# Designing a minibinder for the nucleoid-associated protein llmg_0128

The starting design is a helical minibinder of 67 residues, set against the nucleoid-associated protein llmg_0128 from Lactococcus lactis subsp. cremoris. Nothing here has been tested in the lab: all structures and effects on binding are computed.

Target: MMNMQSMMKQAQKLQKQMQVSQEEIANTTFVGKSAQDLVTVEFSGDRTLKSLNINPDVIDPEDPETLQDMVTDAVNDALSQIEKVTEQKLGKFTKGLPF

Starting design: SMPERVARMLDEYAEQGDEDSIVIILLVFVRSPELSDEEFEALVERALELVRNPKIKEQIEEVRRMR

Predicted starting complex, target first:
């Protein structure tokens, strides 16, 4: 049974470790893609959109909905990757970490 | 969301029988701006329901007072 002073010391250590993990995610670039890579996006892990690339072949004034769908797919792909990595890095704090 | 992630941490440590870590997790977040006062209070209440050791319950109450 740890005393409160020892628990506070461990909390400070864990807080720093979680902060490092959060910074690593925020500094990571995640590439999201539509089908056939016709639309790609780059997000940072803090969910900032850094770039959007659209292959001109998908730009069709008679069919704007296809472009809209591909952009949506690419964005959701990147955001899903961010969530997955976030759960992986924070999951180690819920799975009996060594401290 | 942050409150949900913290709730999962509490549940996992309770399941492992590691009640010291429950206090430690609450200490990590006691001054966190990412949790509202209401959200932190809900986590304290969850921890008190999970913990069986009365000395650990007393430590949780001490953490609650630090907020």
């Amino acid at each position: 049974m740890m005393n409160m002073q020892s628990m506070m010391k461990q909390a400070q250590k864990l807080q720093k470790q979680m902060q490092v993990s959060q910074e690593e995610i925020a500094n990571t670039t995640f590439v999201g893609k539509s089908a056939q890579d016709l639309v790609t996006v780059e997000f940072s892990g803090d969910r900032t959109l850094k770039s959007l690339n659209i292959n001109p072949d998908v730009i069709d004034p008679e069919d704007p909905e296809t472009l809209q769908d591909m952009v949506t797919d690419a964005v959701n792909d990147a955001l899903s990757q961010i969530e997955k990595v976030t759960e992986q890095k924070l999951g180690k704090f819920t799975k009996g970490l060594p401290f | 969301s942050m409150p949900e992630r913290v709730a999962r941490m509490l549940d996992e440590y309770a399941e492992q029988g590691d009640e010291d870590s429950i206090v430690i997790i609450l200490l990590v977040f006691v001054r966190s701006p990412e949790l509202s006062d209401e959200e932190f209070e809900a986590l304290v209440e969850r921890a008190l329901e999970l913990v069986r050791n009365p000395k650990i319950k007393e430590q949780i109450e001490e953490v609650r007072r630090m907020r």

The binder's second helix lays Asp20, Val23, Ile24, Leu27, Val28 and Phe29 along the target's methionine-rich N-terminal stretch, Met1 to Met18. Its fourth helix covers target Met1, Met2, Met4 and Met7. Its first helix meets the target's C-terminal region, making salt bridges to Glu83 and Glu87 and touching Leu90, Phe93 and Thr94. Each round mutates the running best, initially this design.

## Round 1: I25L

Binder Ile25, in the second helix, only grazes target Leu14. Is I25L likely to harm binding?

Result: No, it is likely neutral, and the running best stays. Leu25 finds no lasting contact. The position lies at the edge of the interface, so reshaping its hydrophobic side chain probably matters little.

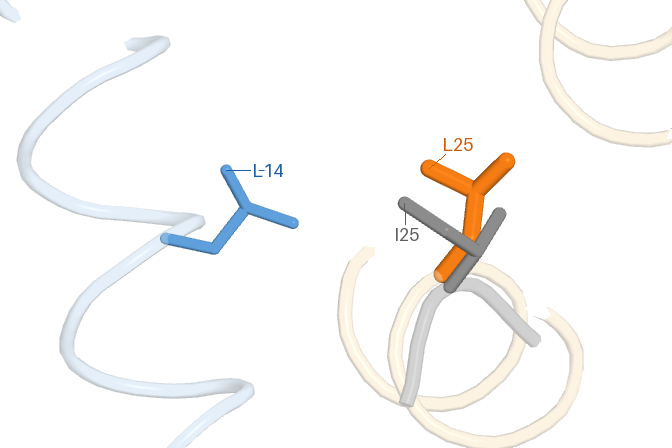
I25L beside target Leu14, with the old side chain gray, the new one orange and target residues blue. Throughout, dashed lines are the polar contacts of just the one model drawn; the text counts only contacts that most of the models share.

## Round 2: E12A/I24R

Binder Glu12, in the first helix, rests on target Thr94, while Ile24 packs against target Met7, Gln10 and Ala11. What is the expected effect of E12A/I24R?

Result: It is expected to diminish binding and is dropped. Ala12 brushes target Lys95 and Gly96. Arg24 keeps Met7 and hydrogen-bonds to Gln10, but loses Ala11. A charge in this largely nonpolar patch could be costly, though this round cannot separate the two mutations.

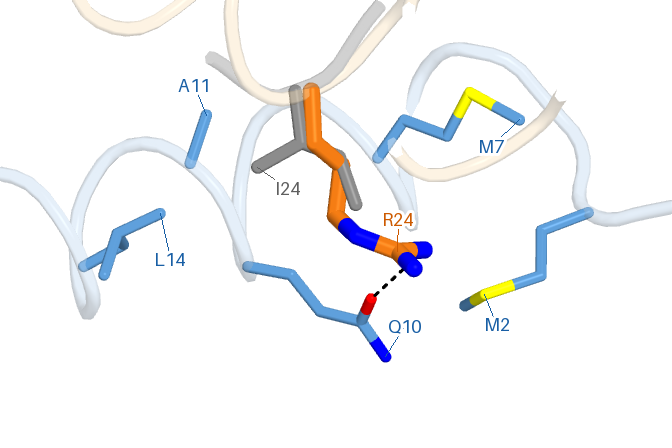
I24R with target Met7, Gln10 and Ala11.

## Round 3: R5H/M9K

In the first helix, binder Arg5 forms salt bridges with target Glu83 and Glu87 and leans on Leu90; binder Met9 touches target Thr94. Would R5H/M9K make the binder better?

Result: Probably not; predicted binding looks unchanged, and neither is kept. Both new residues contact Thr94, and Lys9 hydrogen-bonds to its backbone. The salt bridges from binder Arg5 and Arg8 vanish, suggesting that they contribute little or that the new contacts compensate.

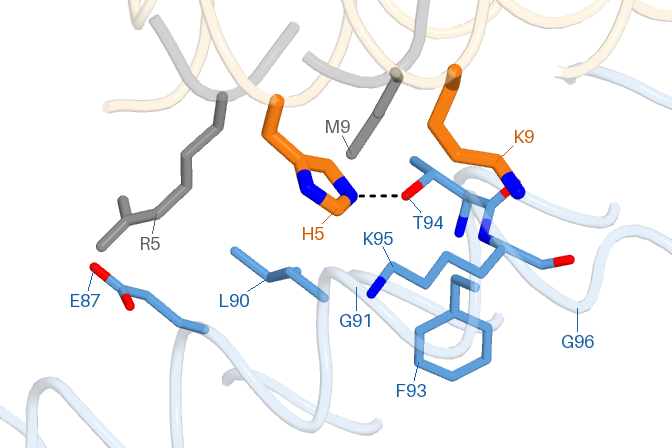
R5H/M9K with target Glu87, Leu90 and Thr94.

## Round 4: Q59F

Binder Gln59, in the fourth helix, hydrogen-bonds to the backbone of target Met2 and packs against Met4 and Met7. Is Q59F likely to be harmful?

Result: No, its predicted effect is neutral, and Gln59 stays. Phe59 touches the same two methionines but cannot make the hydrogen bond. Aromatic rings suit methionine, which may offset the loss.

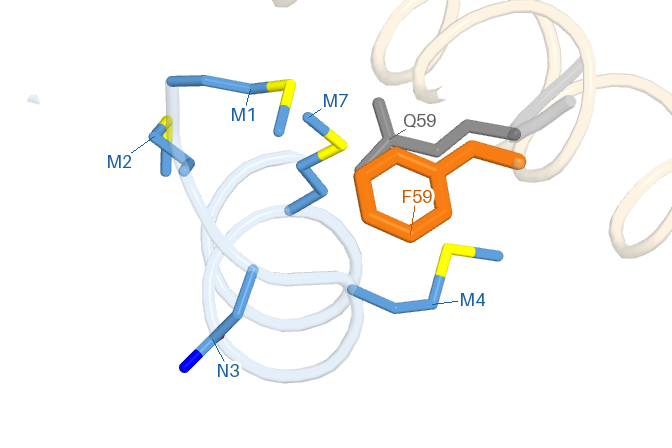
Q59F with target Met2, Met4 and Met7.

## Round 5: E45R/K55E

Neither binder Glu45, in the third helix, nor Lys55, in the fourth, holds a steady target contact. How is E45R/K55E expected to affect binding?

Result: No effect is expected, and the pair is left behind. Arg45 stays clear of the target, while Glu55 touches target Met1. Both charge reversals probably lie too far out to matter.

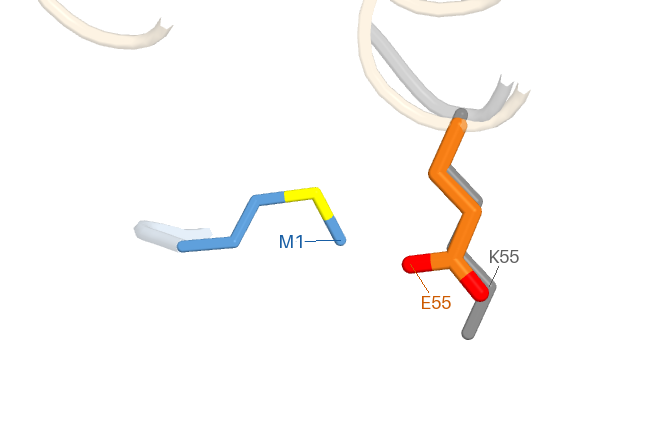
K55E beside target Met1.

## Round 6: I24V

Binder Ile24 sits against target Met7, Gln10 and Ala11. Would I24V improve the binder?

Result: Probably not; modelled binding is about the same, so Ile24 remains. Val24 reaches all three target residues. A branched hydrophobic side chain one carbon smaller appears sufficient.

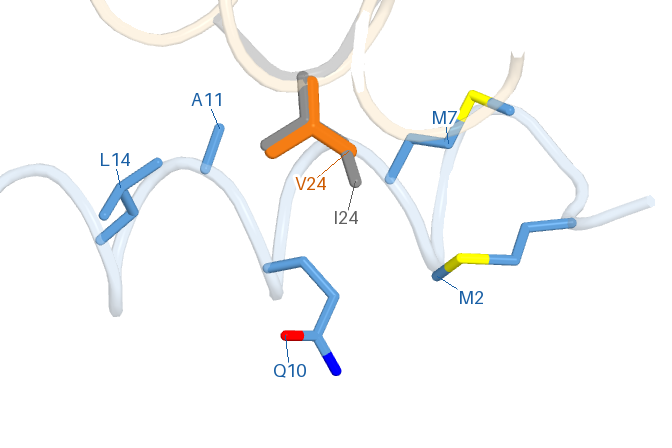
I24V with target Met7, Gln10 and Ala11.

## Round 7: L27V

Binder Leu27, in the second helix, nestles among target Met4, Met7, Met8 and Ala11. Is L27V likely to hurt binding?

Result: No, it is likely neutral, and it is not adopted. The shorter Val27 keeps Met8 and Ala11 but no longer reaches Met4 or Met7. Other binder residues also cover those two, which may explain the tolerance.

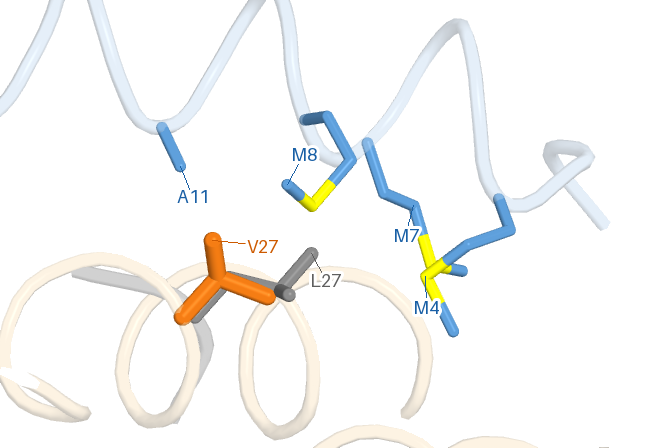
L27V with target Met4, Met7, Met8 and Ala11.

## Round 8: D20T/Q59H

Binder Asp20 and Gln59 both hydrogen-bond to the backbone of target Met2. Asp20 also touches target Met1, Met2 and Met7, and Gln59 touches Met4 and Met7. What should we expect from D20T/Q59H?

Result: Binding is expected to stay level, and the running best stands. Thr20 lies against Met2 and Met7, and His59 against Met4 and Met7. Both hydrogen bonds disappear, so packing may matter more at this end of the target.

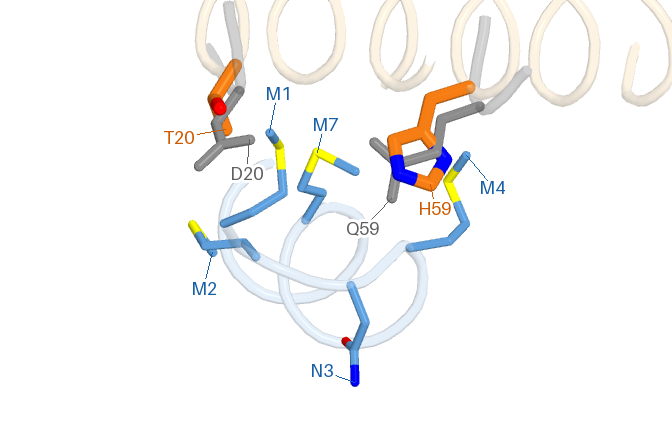
D20T/Q59H with target Met1, Met2, Met4 and Met7.

## Round 9: E12R/L27I

Binder Glu12 contacts target Thr94, and Leu27 contacts target Met4, Met7, Met8 and Ala11. Would E12R/L27I make a better binder?

Result: Probably not; the prediction hardly moves, and neither is retained. Arg12 settles on no target residue, while Ile27 keeps every partner except Met4. Glu12's contact seems dispensable, and position 27 again accepts another branched hydrophobic residue.

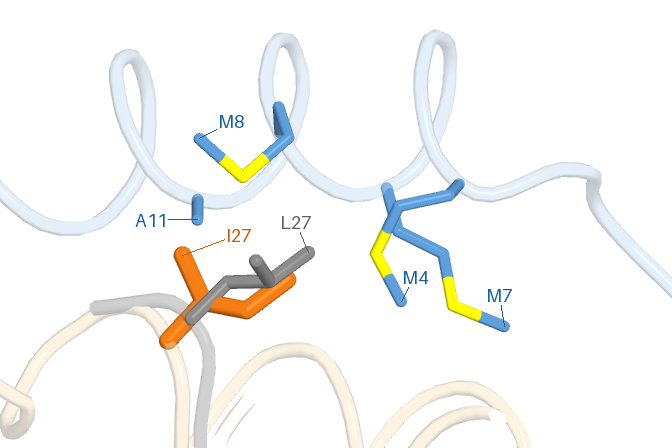
L27I with target Met4, Met7, Met8 and Ala11.

## Round 10: I25V/V28A

Binder Ile25 skims target Leu14. Val28, also in the second helix, packs against target Ala11, Leu14 and Gln15, and its backbone hydrogen-bonds to Gln15. Is I25V/V28A likely to be harmful?

Result: No, it is likely beneficial, and it becomes the running best. Val25 still skims Leu14. Ala28 keeps Ala11, Leu14 and the hydrogen bond, giving up its packing against Gln15. Elsewhere, binder Met9 gains target Phe93, and binder Tyr13 touches and hydrogen-bonds to target Gly96. Less bulk may let the helices settle together more comfortably, but neither mutation is tried alone, so the credit belongs to the pair.

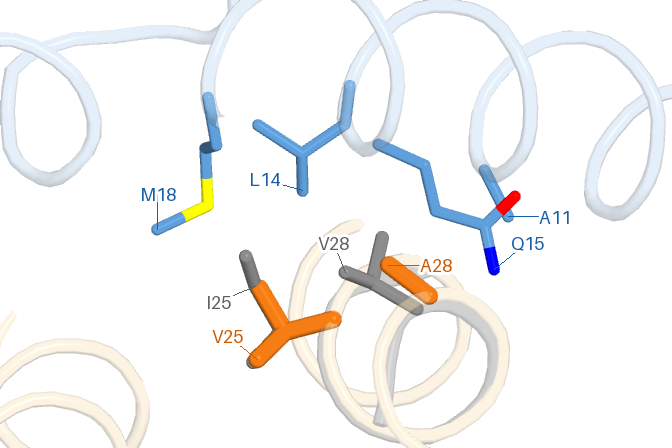
I25V/V28A with target Ala11, Leu14 and Gln15.

## Round 11: Q59Y

In the new running best, binder Gln59 still bonds to the target's Met2 backbone and touches Met4 and Met7. What is Q59Y expected to do to binding?

Result: It is expected to have no effect and is set aside. Like phenylalanine and histidine, Tyr59 keeps the methionine packing without the hydrogen bond, apparently an even trade.

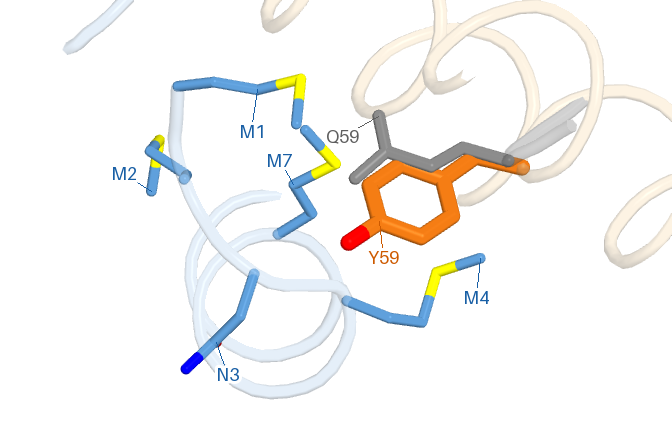
Q59Y with target Met2, Met4 and Met7.

## Round 12: E4R/K55R

Binder Glu4, in the first helix, has no stable target partner, while Lys55 now rests on target Met1. Would E4R/K55R improve the design?

Result: Probably not; computed binding looks the same, and the pair is discarded. Arg4 makes no steady contact, and Arg55 rests on Met1 as lysine does. Neither finds an acidic partner on the target, so arginine probably has little to add.

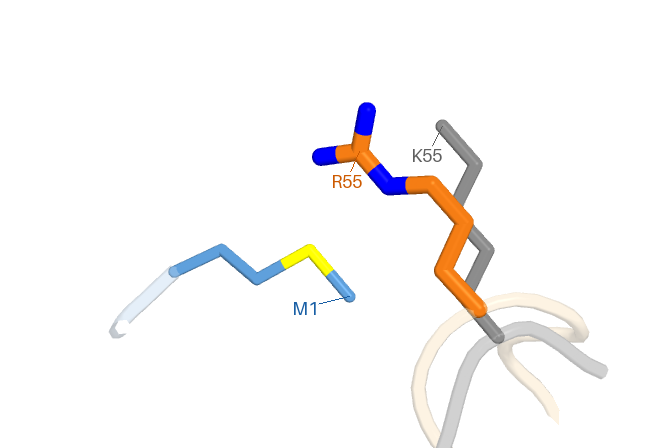
K55R beside target Met1.

## Round 13: K55Y

Binder Lys55 has just one target partner, Met1. Is K55Y likely to harm binding?

Result: No, it is likely neutral, and Lys55 stays. Tyr55 also lies against Met1. Acidic, basic and aromatic residues all make this contact, suggesting that the target's chain end is undemanding.

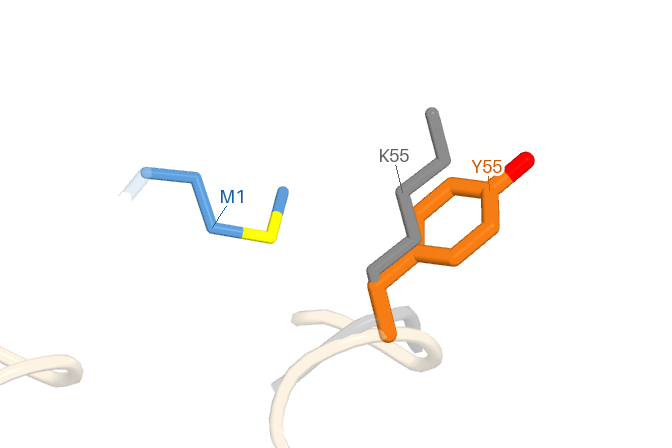
K55Y beside target Met1.

## Round 14: R5Y/M9S

Binder Arg5 now pairs with target Glu87 and touches Leu90, while Met9 packs against target Phe93 and Thr94. What effect is expected from R5Y/M9S?

Result: It is expected to weaken binding and is rejected. Tyr5 only brushes target Glu83, Thr86, Glu87 and Thr94. Ser9 keeps Thr94 but loses Phe93, and binder Tyr13 loses its bond to target Gly96. Since round 3 tolerates losing the salt bridges, thinner packing is the likelier cause, though either mutation could be responsible.

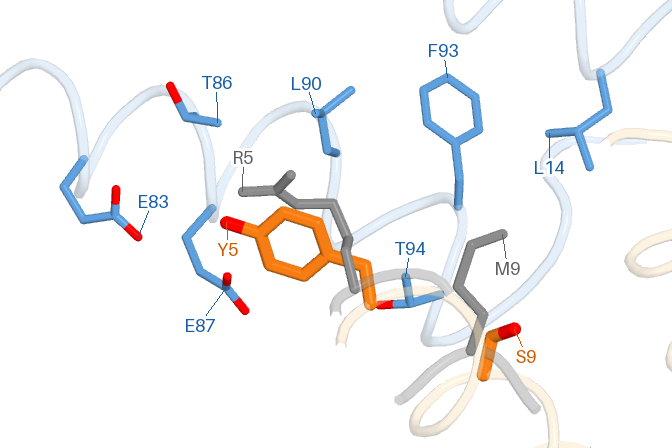
R5Y/M9S with target Glu87, Leu90, Phe93 and Thr94.

## Round 15: E12A

Binder Glu12 still leans on target Thr94. Would E12A alone make the binder better?

Result: Probably, yes; predicted binding improves, and this becomes the running best. Ala12 barely meets target Thr94, Lys95 and Gly96, but its neighbors rearrange. Binder Arg8 reaches target Thr94, Gln16 hydrogen-bonds to the target's Gly96 backbone, and Tyr13 gains target Phe99 while losing its bonds to Phe93 and Gly96.

A small side chain plausibly makes room for the target's tail, which would explain why the long Arg12 in round 9 brings no gain. The outcome also points to I24R as the liability in round 2, although the surrounding design has since changed.

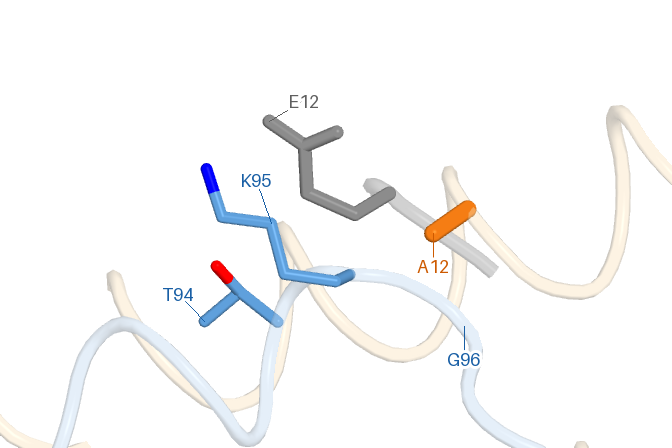
E12A with target Thr94, Lys95 and Gly96.

## Round 16: Q59Y

With Ala12 in place, binder Gln59 retains its bond to the target's Met2 backbone and its contacts with Met4 and Met7. Is Q59Y likely to be harmful here?

Result: No, it is again predicted to be neutral and is not kept. Tyr59 preserves the packing and drops the bond, so the change at position 12 seems not to alter this site's preferences.

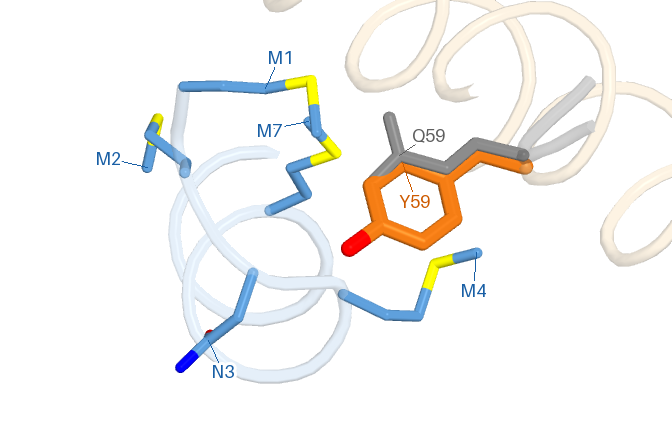
Q59Y with target Met2, Met4 and Met7.

## Round 17: R5L

Binder Arg5 holds its salt bridge to target Glu87 and its contact with Leu90. What is the expected effect of R5L?

Result: No effect on binding is expected, and Arg5 remains. Leu5 packs against Leu90 and Thr94, and binder Arg8 gains a hydrogen bond to Thr94. These contacts appear to make up for the salt bridge.

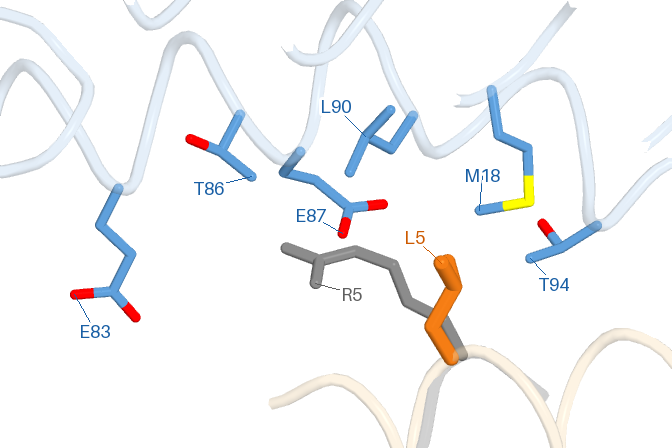
R5L with target Glu87, Leu90 and Thr94.

## The final design

The best design overall comes from round 15 and carries E12A/I25V/V28A. It is predicted to bind far better than the start, and its interface is modelled with confidence.

Final design: SMPERVARMLDAYAEQGDEDSIVIVLLAFVRSPELSDEEFEALVERALELVRNPKIKEQIEEVRRMR

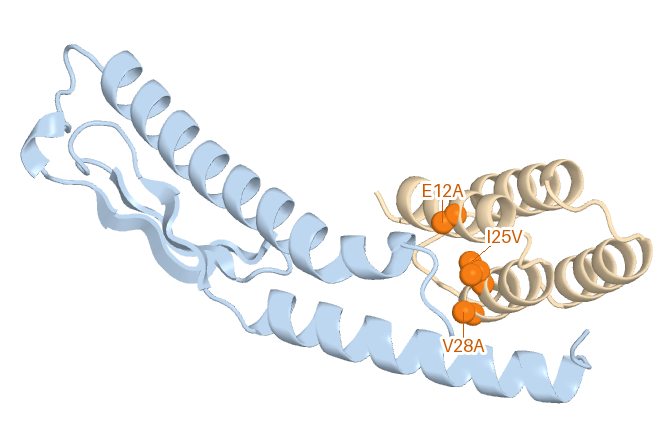
The whole final complex, with the target pale blue, the binder pale orange and the side chains that differ from the start as orange spheres.

## What this target wants from a binder

The predictions favor a hydrophobic face against the target's N-terminal helix. Binder positions 23, 24, 27, 28 and 29 carry it, covering target Met4, Met7, Met8, Ala11, Leu14 and Met18. Isoleucine or valine suits position 24, and leucine, isoleucine or valine suits 27. The smaller Val25 and Ala28 are favored as a pair.

At the target's C-terminal end, the predictions favor alanine at binder position 12, with Met9 against target Phe93 and Thr94, and Tyr13 and Gln16 holding the tail between Gly96 and Phe99. Binder positions 5, 20, 55 and 59 are more forgiving: their salt bridges and hydrogen bonds can be traded for packing, but with no predicted gain.

The models argue against long charged side chains at position 12, arginine at 24, and tyrosine at 5 combined with serine at 9, though the last two warnings rest on paired mutations. Every predicted gain here comes from making side chains smaller while keeping the hydrophobic face intact.